Engineer: The target is UPF0235 protein EHM23_08260 from Acidobacteriota bacterium: MIDEIKITTQGEYSCLQVHLQPRASRNEISGVVEQGLKIRLTAPPVDDRANRQLVDFLAETLDLPRRDVVLLHGQKSRSKTVGFKSIDRDELARRLHNILYN

The starting nanobody, numbered sequentially along its chain, is: EVQLVESGGGLVQPGGSLRLSCTTSTSNYRILLMGWYRQAPGKQRELVASIDDGGRPDYADSMKGRFTISRDNARNTVFLEMNNLTTEDTAVYYCNALIQISDDYFSLYWGQGTQVTVSS

Backbone model:
Amino acid sequence: MIDEIKITTQGEYSCLQVHLQPRASRNEISGVVEQGLKIRLTAPPVDDRANRQLVDFLAETLDLPRRDVVLLHGQKSRSKTVGFKSIDRDELARRLHNILYN
Amino acid sequence: EVQLVESGGGLVQPGGSLRLSCTTSTSNYRILLMGWYRQAPGKQRELVASIDDGGRPDYADSMKGRFTISRDNARNTVFLEMNNLTTEDTAVYYCNALIQISDDYFSLYWGQGTQVTVSS
């Protein structure tokens, strides 16, 4: 079986897709779906709390400054595009691999 | 198509040593990370060691000092040298590789696993 993630570059950002799952008892990256991350969050779906929680969670999990994680698209959708500054695609891929499989 | 081929597993007595190897079938892609994982019966798969394309290793805390990971980039091969083996090391050992298969796509490939059995 092959897990495959699409990570693009958009200006200064390394970018990937996130697919939110709203029934979570805790925040977690639970896998790969449609070449993006499947993420479970505790906040109500598709509002400002969910967006802030997502950005905070990803910054903490990937060990990045909060200001380096930006929600670029999908503020009102379960499918979102997140941008990451100060980390290139290779390093982002390595960190995601470690989170998913270590 | 990318394939990982593992070798070097087998039966060994406690205190013994084994060297595992894993070769990627293609040289056309950038291999960002190669690693060894293991799964004992009834347990979850766990990291043993990984090594990036610059040769920087990372070891699980429980493996420190007994296991050494190394990588031959020219042959797309990763090695795991295992010393002072105990029955706790009995598991199927899997190789994996994180590969940039195109400009935007990063894919993880797994080998089929090789059995290591430590028994008197």

Where does it sit?

Analyst: Its CDR3 pairs backbone to backbone with the target's N-terminal stretch, at Asp3, Ile5 and Ile7. Side chains from the CDRs and framework cover the target's helical face, from Arg89 onward, and its tail at Tyr101 and Asn102. All structures and outcomes here are computational estimates, not measurements.

Engineer: With that design as the incumbent, what does Leu32Arg/Tyr109Ile do?

Analyst: Predicted binding is much weaker. Leu32 in CDR1 lay against target Asp90, and Tyr109 in CDR3 against target Ile2. The mutant has no reliable modelled placement, so neither edit can be singled out.

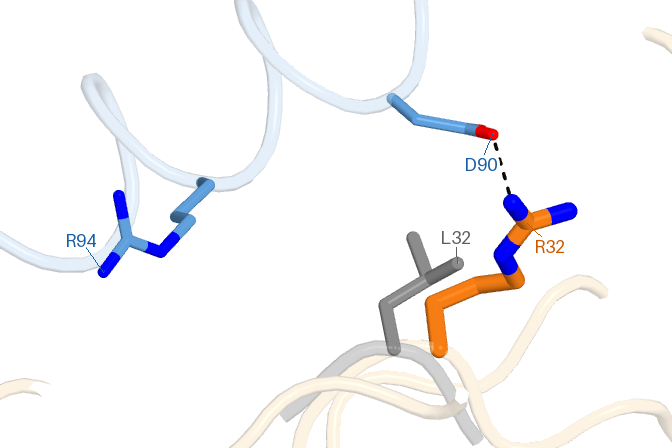
Leu32Arg near target Asp90 and Arg94, with the old side chain gray, the new one orange and target residues blue. These views use one predicted model apiece and draw its polar contacts as dashes; a bond that most other predictions lack is treated as absent in the text.

Engineer: And Phe106Tyr, in CDR3?

Analyst: It is a better predicted binder and becomes the incumbent. The ring keeps its backbone bond to target Ile5 and still nestles against target Ile7, Arg89 and Ala93. Tyrosine adds a hydrogen bond to target Asp90, so the gain probably comes from a hydroxyl meeting a carboxylate.

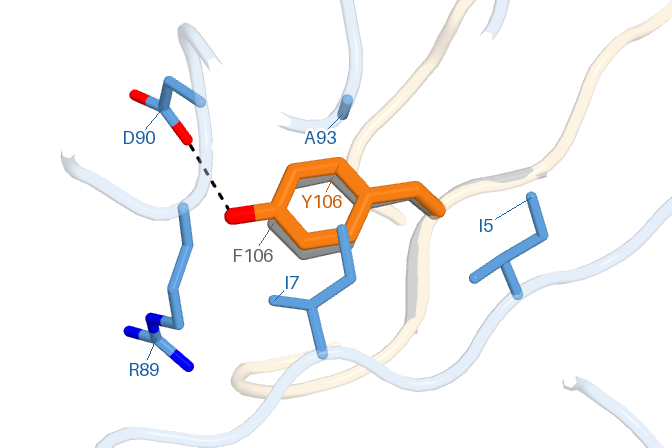
Phe106Tyr among target Ile5, Ile7, Arg89, Asp90 and Ala93.

Engineer: What about Leu33Lys, in CDR1?

Analyst: The calculation strongly disfavors it. Leucine rested on target His97, whereas the lysine mutant finds no dependable position. A charged amine may be costly in a spot that a nonpolar side chain filled.

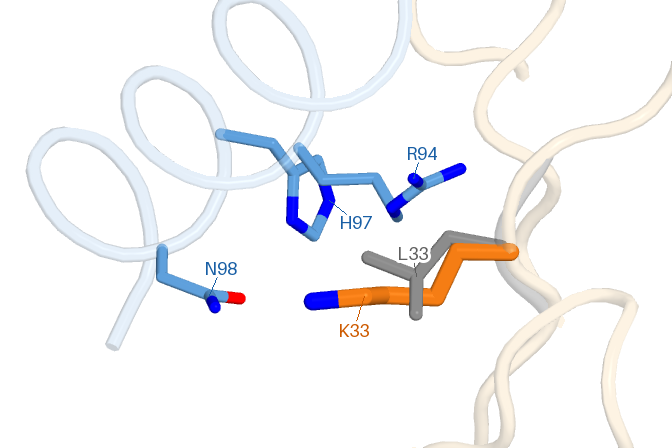
Leu33Lys laid onto the earlier design's pose, near target Arg94, His97 and Asn98.

Engineer: How does Leu33Tyr/Leu98Ser fare?

Analyst: It is expected to be a far weaker binder. Tyr33 trades target His97 for contact with target Arg94 and a hydrogen bond to target Asn98. In CDR3, Leu98 covered target Ala93, Arg94 and His97, while serine only hydrogen-bonds to the histidine. Binder Asp53 also loses its salt bridge to target Arg94. The new polar bonds apparently cannot replace what is lost.

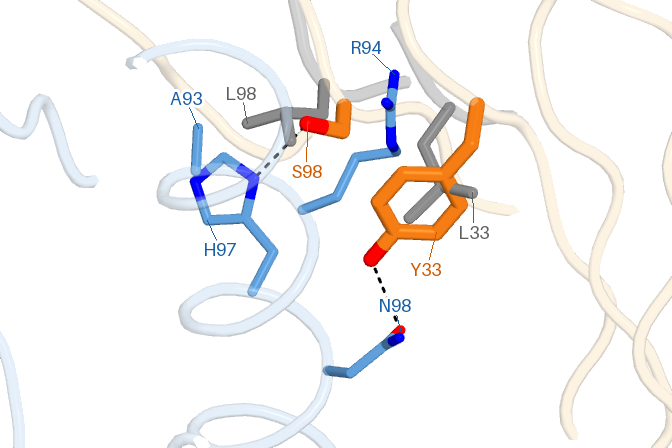
Leu33Tyr/Leu98Ser beside target Ala93, Arg94, His97 and Asn98.

Engineer: What happens with Gly54Leu/Leu108Val?

Analyst: Predicted binding is much stronger, and both edits carry forward. The contacts do not explain it. Position 54 in CDR2 has no persistent partner before or after. Val108 in CDR3, like the leucine, bonds to the backbone of target Asp3 and touches target His97 and Tyr101. Either edit could be responsible.

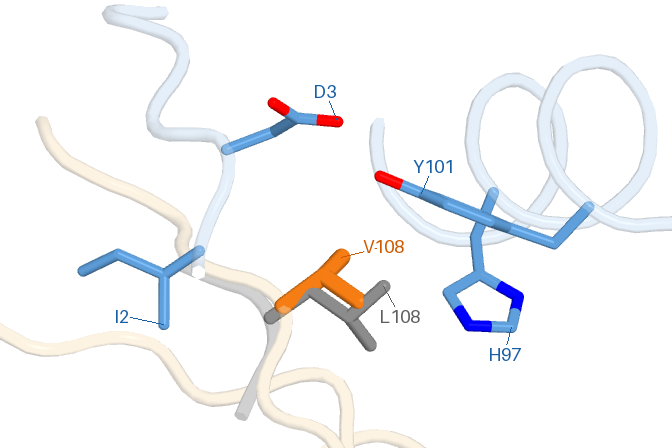
Leu108Val with target Ile2, Asp3, His97 and Tyr101.

Engineer: Take Asp104Ile/Tyr105Trp/Tyr106Gln/Val108Phe, all in CDR3.

Analyst: That is a much poorer predicted binder, with no trustworthy docking arrangement. These residues supplied the backbone pairing, the Asp104 salt bridge to target Arg89 and the Tyr106 bond to target Asp90. Changing so much of the paired segment plausibly spoils its fit.

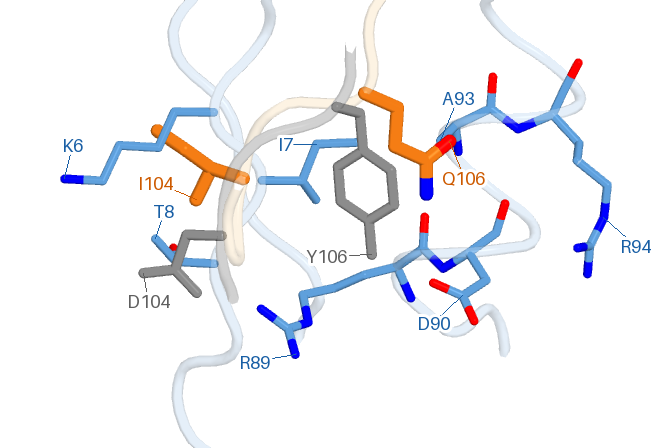
Tyr106Gln and Asp104Ile laid onto the earlier design's pose, near target Lys6, Ile7, Thr8, Arg89 and Asp90.

Engineer: And Leu98Gly/Tyr106Phe?

Analyst: The pair is predicted to be very harmful. Glycine merely grazes target His97, giving up leucine's cover of the helix. Phe106 loses target Asp90, Ile7 and Arg89, and now touches target His97. CDR2 gains contacts with target Glu91 and Arg94, seemingly too little to compensate.

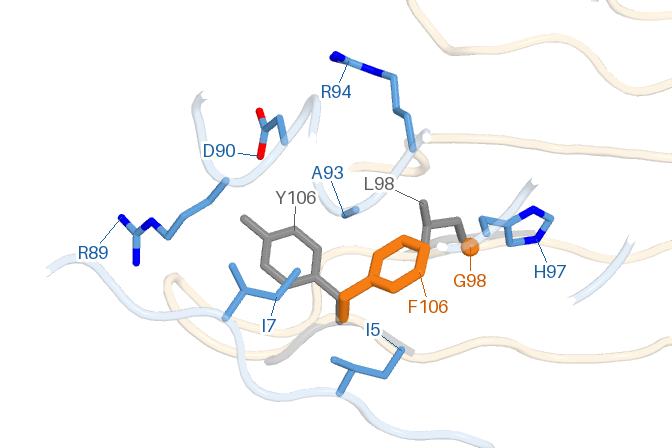
Tyr106Phe/Leu98Gly near target Ile7, Asp90, Ala93, Arg94 and His97.

Engineer: What does Asp103Glu do in CDR3?

Analyst: Predicted binding is essentially unchanged, so the incumbent stays. The longer acid keeps the backbone hydrogen bond with target Arg89 but loses the salt bridge, which suggests that this charge pair contributes little.

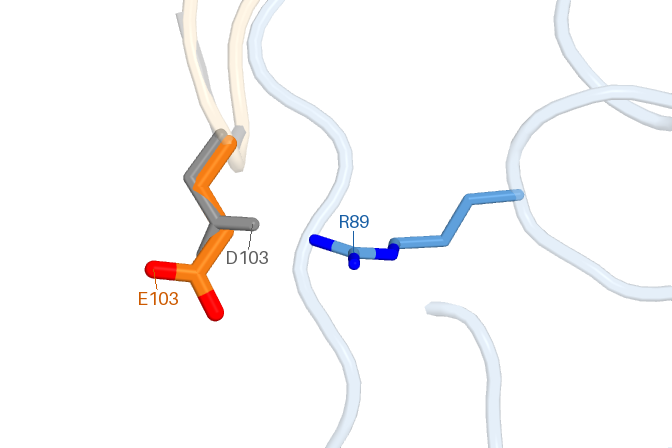
Asp103Glu beside target Arg89.

Engineer: How about Ser107Arg, further along that loop?

Analyst: It is predicted to be harmless, without enough benefit to be kept. Serine's hydrogen bond to target Glu4 becomes a salt bridge, and arginine also reaches target Ile2. Meanwhile binder Asp103 loses its bridge to target Arg89. An added charge pair need not bring a net gain.

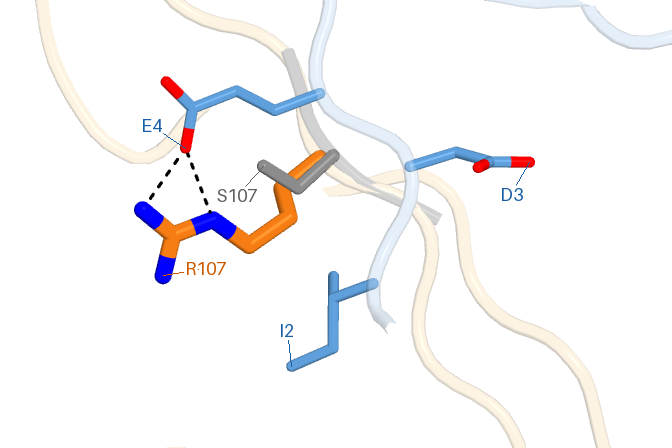
Ser107Arg with target Ile2, Asp3 and Glu4.

Engineer: What of Arg56His/Tyr105Phe/Tyr106Ala/Tyr109Gly?

Analyst: A far weaker binder is expected, and its placement is uncertain. Arg56 in CDR2 sat near the like-charged target Arg94. Tyr105 lay on target Glu4, Lys6 and Gln35. Stripping the rings from 106 and 109 probably removes important packing, though their effects cannot be separated from the rest.

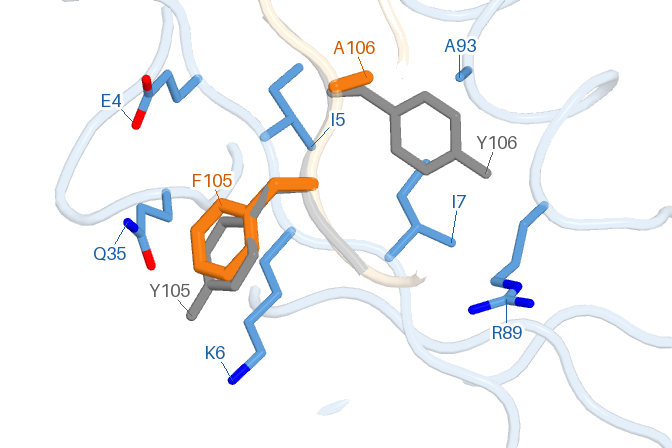
Tyr106Ala and Tyr105Phe near target Glu4, Lys6, Ile7, Gln35, Arg89 and Ala93.

Engineer: And Leu32Glu?

Analyst: It is heavily disfavored by the calculation. Glutamate gains a salt bridge to target Arg94 but presses its charge against target Asp90, where leucine was neutral. Binder Asp103 also loses its bridge. Repulsion between the acids may outweigh the new attraction.

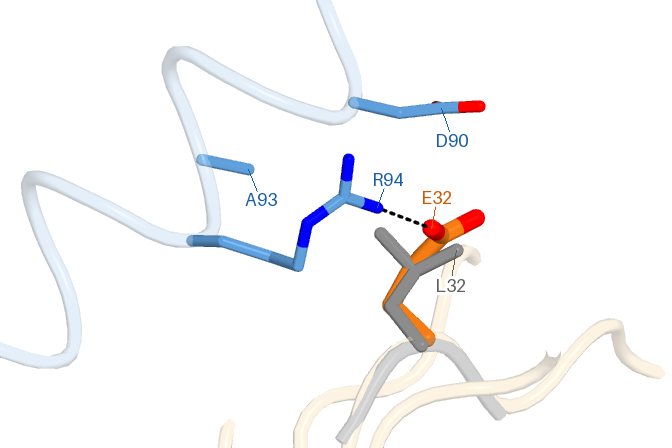
Leu32Glu near target Asp90, Ala93 and Arg94.

Engineer: Where does Asp104His/Ser107Gly land?

Analyst: Predicted binding stays about level, and neither edit is adopted. His104 preserves the backbone bond to target Ile7 and contact with target Lys6 and Thr8, with a hydrogen bond to target Arg89 replacing the salt bridge. Gly107 gives up serine's bond to target Glu4. Both positions seem tolerant, perhaps because the backbone pairing matters more here.

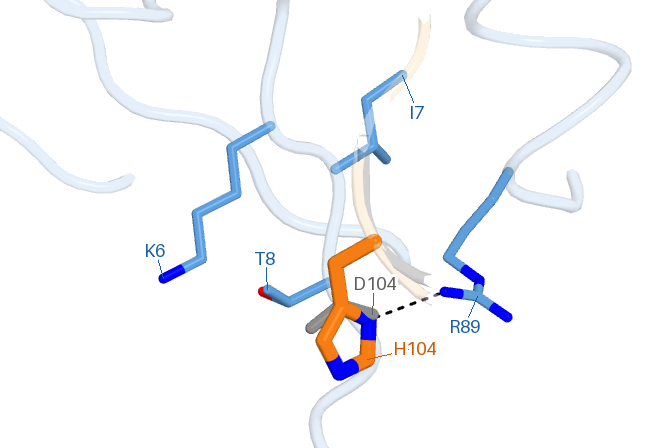
Asp104His with target Lys6, Ile7, Thr8 and Arg89.

Engineer: What about Arg56Leu/Asn96Ala/Ile101Val/Ser107Asp?

Analyst: This mutant is a poorer predicted binder. Leu56 removes a like-charge pairing but finds no lasting partner. In CDR3, Ala96 loses asparagine's hydrogen bond to target His97, Val101 draws back from target Glu4, and Asp107 puts a negative charge beside that glutamate. Binder Val108 also loses its backbone bond to target Asp3. Any of these losses could contribute.

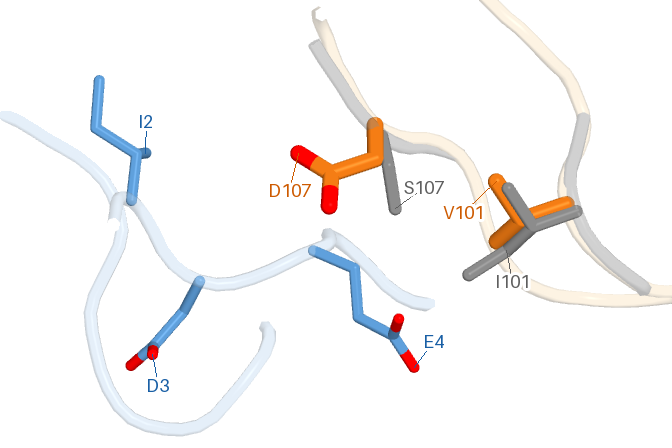
Ser107Asp and Ile101Val near target Ile2, Asp3 and Glu4.

Engineer: How does Asp58Arg/Asp104Thr/Ser107Arg/Val108Ile compare?

Analyst: The calculation favors it, making it the incumbent. In CDR2, Asp58 had no regular partner, while arginine hydrogen-bonds to target Asn98 and Asn102. Thr104 gives up the bridge to target Arg89 but keeps the backbone pairing and lies against target Ile7 and Thr8. Arg107 pairs with target Glu4, and Ile108 adds packing on target Asp3. Ser107Arg alone was neutral, and Arg58 is a plausible contributor, but the credit belongs to the set.

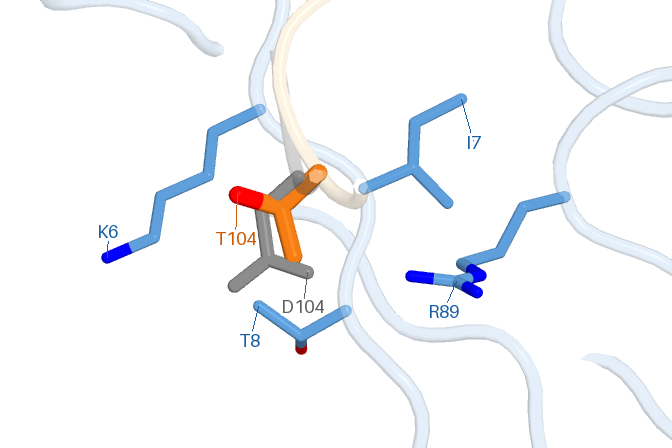
Asp104Thr with target Lys6, Ile7, Thr8 and Arg89.

Engineer: And Leu32Glu/Tyr105Phe?

Analyst: Predicted binding is weaker. Glu32 again bridges to target Arg94 while crowding target Asp90. Phe105 keeps tyrosine's contacts with target Glu4, Lys6 and Gln35. Since Leu32Glu was harmful alone, it is the likelier cause.

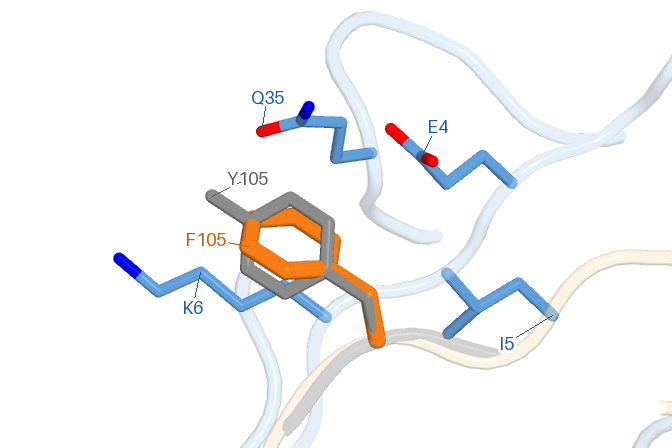
Tyr105Phe with target Glu4, Ile5, Lys6 and Gln35.

Engineer: What does Thr104Ser do?

Analyst: It is about as good a predicted binder, so threonine stays. Serine keeps the backbone bond to target Ile7 and swaps packing on target Ile7 and Thr8 for a hydrogen bond to target Arg89. Binder Asp103 regains its salt bridge. These exchanges appear to balance.

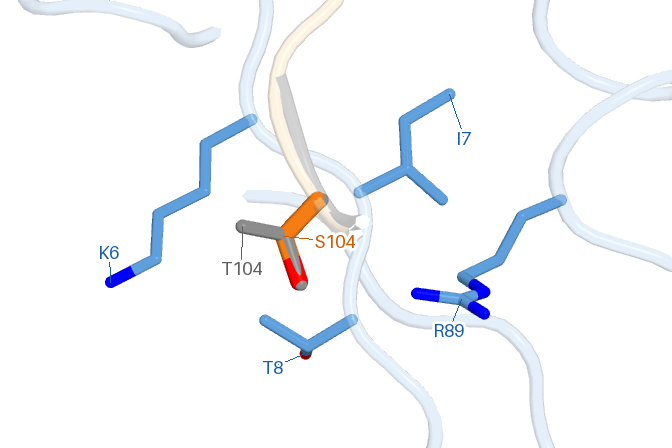
Thr104Ser with target Lys6, Ile7, Thr8 and Arg89.

Engineer: Which design is best overall?

Analyst: The incumbent, carrying Gly54Leu/Asp58Arg/Asp104Thr/Phe106Tyr/Ser107Arg/Leu108Ile relative to the start. Its predicted binding is much stronger than the starting design's, and its interface is modelled with confidence. The sequence is: EVQLVESGGGLVQPGGSLRLSCTTSTSNYRILLMGWYRQAPGKQRELVASIDDLGRPRYADSMKGRFTISRDNARNTVFLEMNNLTTEDTAVYYCNALIQISDTYYRIYWGQGTQVTVSS

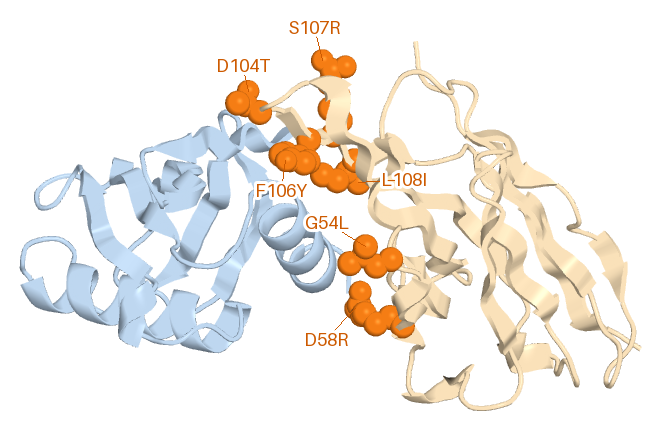
The whole final complex, with the target pale blue, the binder pale orange and side chains that differ from the start as orange spheres.

Engineer: So what does this target want from a binder?

Analyst: The predictions favor a CDR3 whose positions 104, 106 and 108 pair with the backbone of target Ile7, Ile5 and Asp3. The clearest side-chain preference is tyrosine at 106, with its ring against target Ile7 and Ala93 and its hydroxyl toward target Asp90. They also favor leucines at binder 32, 33 and 98 over the helix, and valine or isoleucine at 108 against target His97 and Tyr101. Leu54 and Arg58, which end up beside target Arg94 and Asn98 respectively, belong to favored combinations but were never tested alone.

Binder positions 103, 104 and 107 allow some variety, and salt bridges to target Arg89 look dispensable. The predictions argue against glutamate at 32 and lysine at 33. With less certainty, because other edits came along, they discourage shrinking Leu98, removing the ring at 106 and placing an acid beside target Glu4.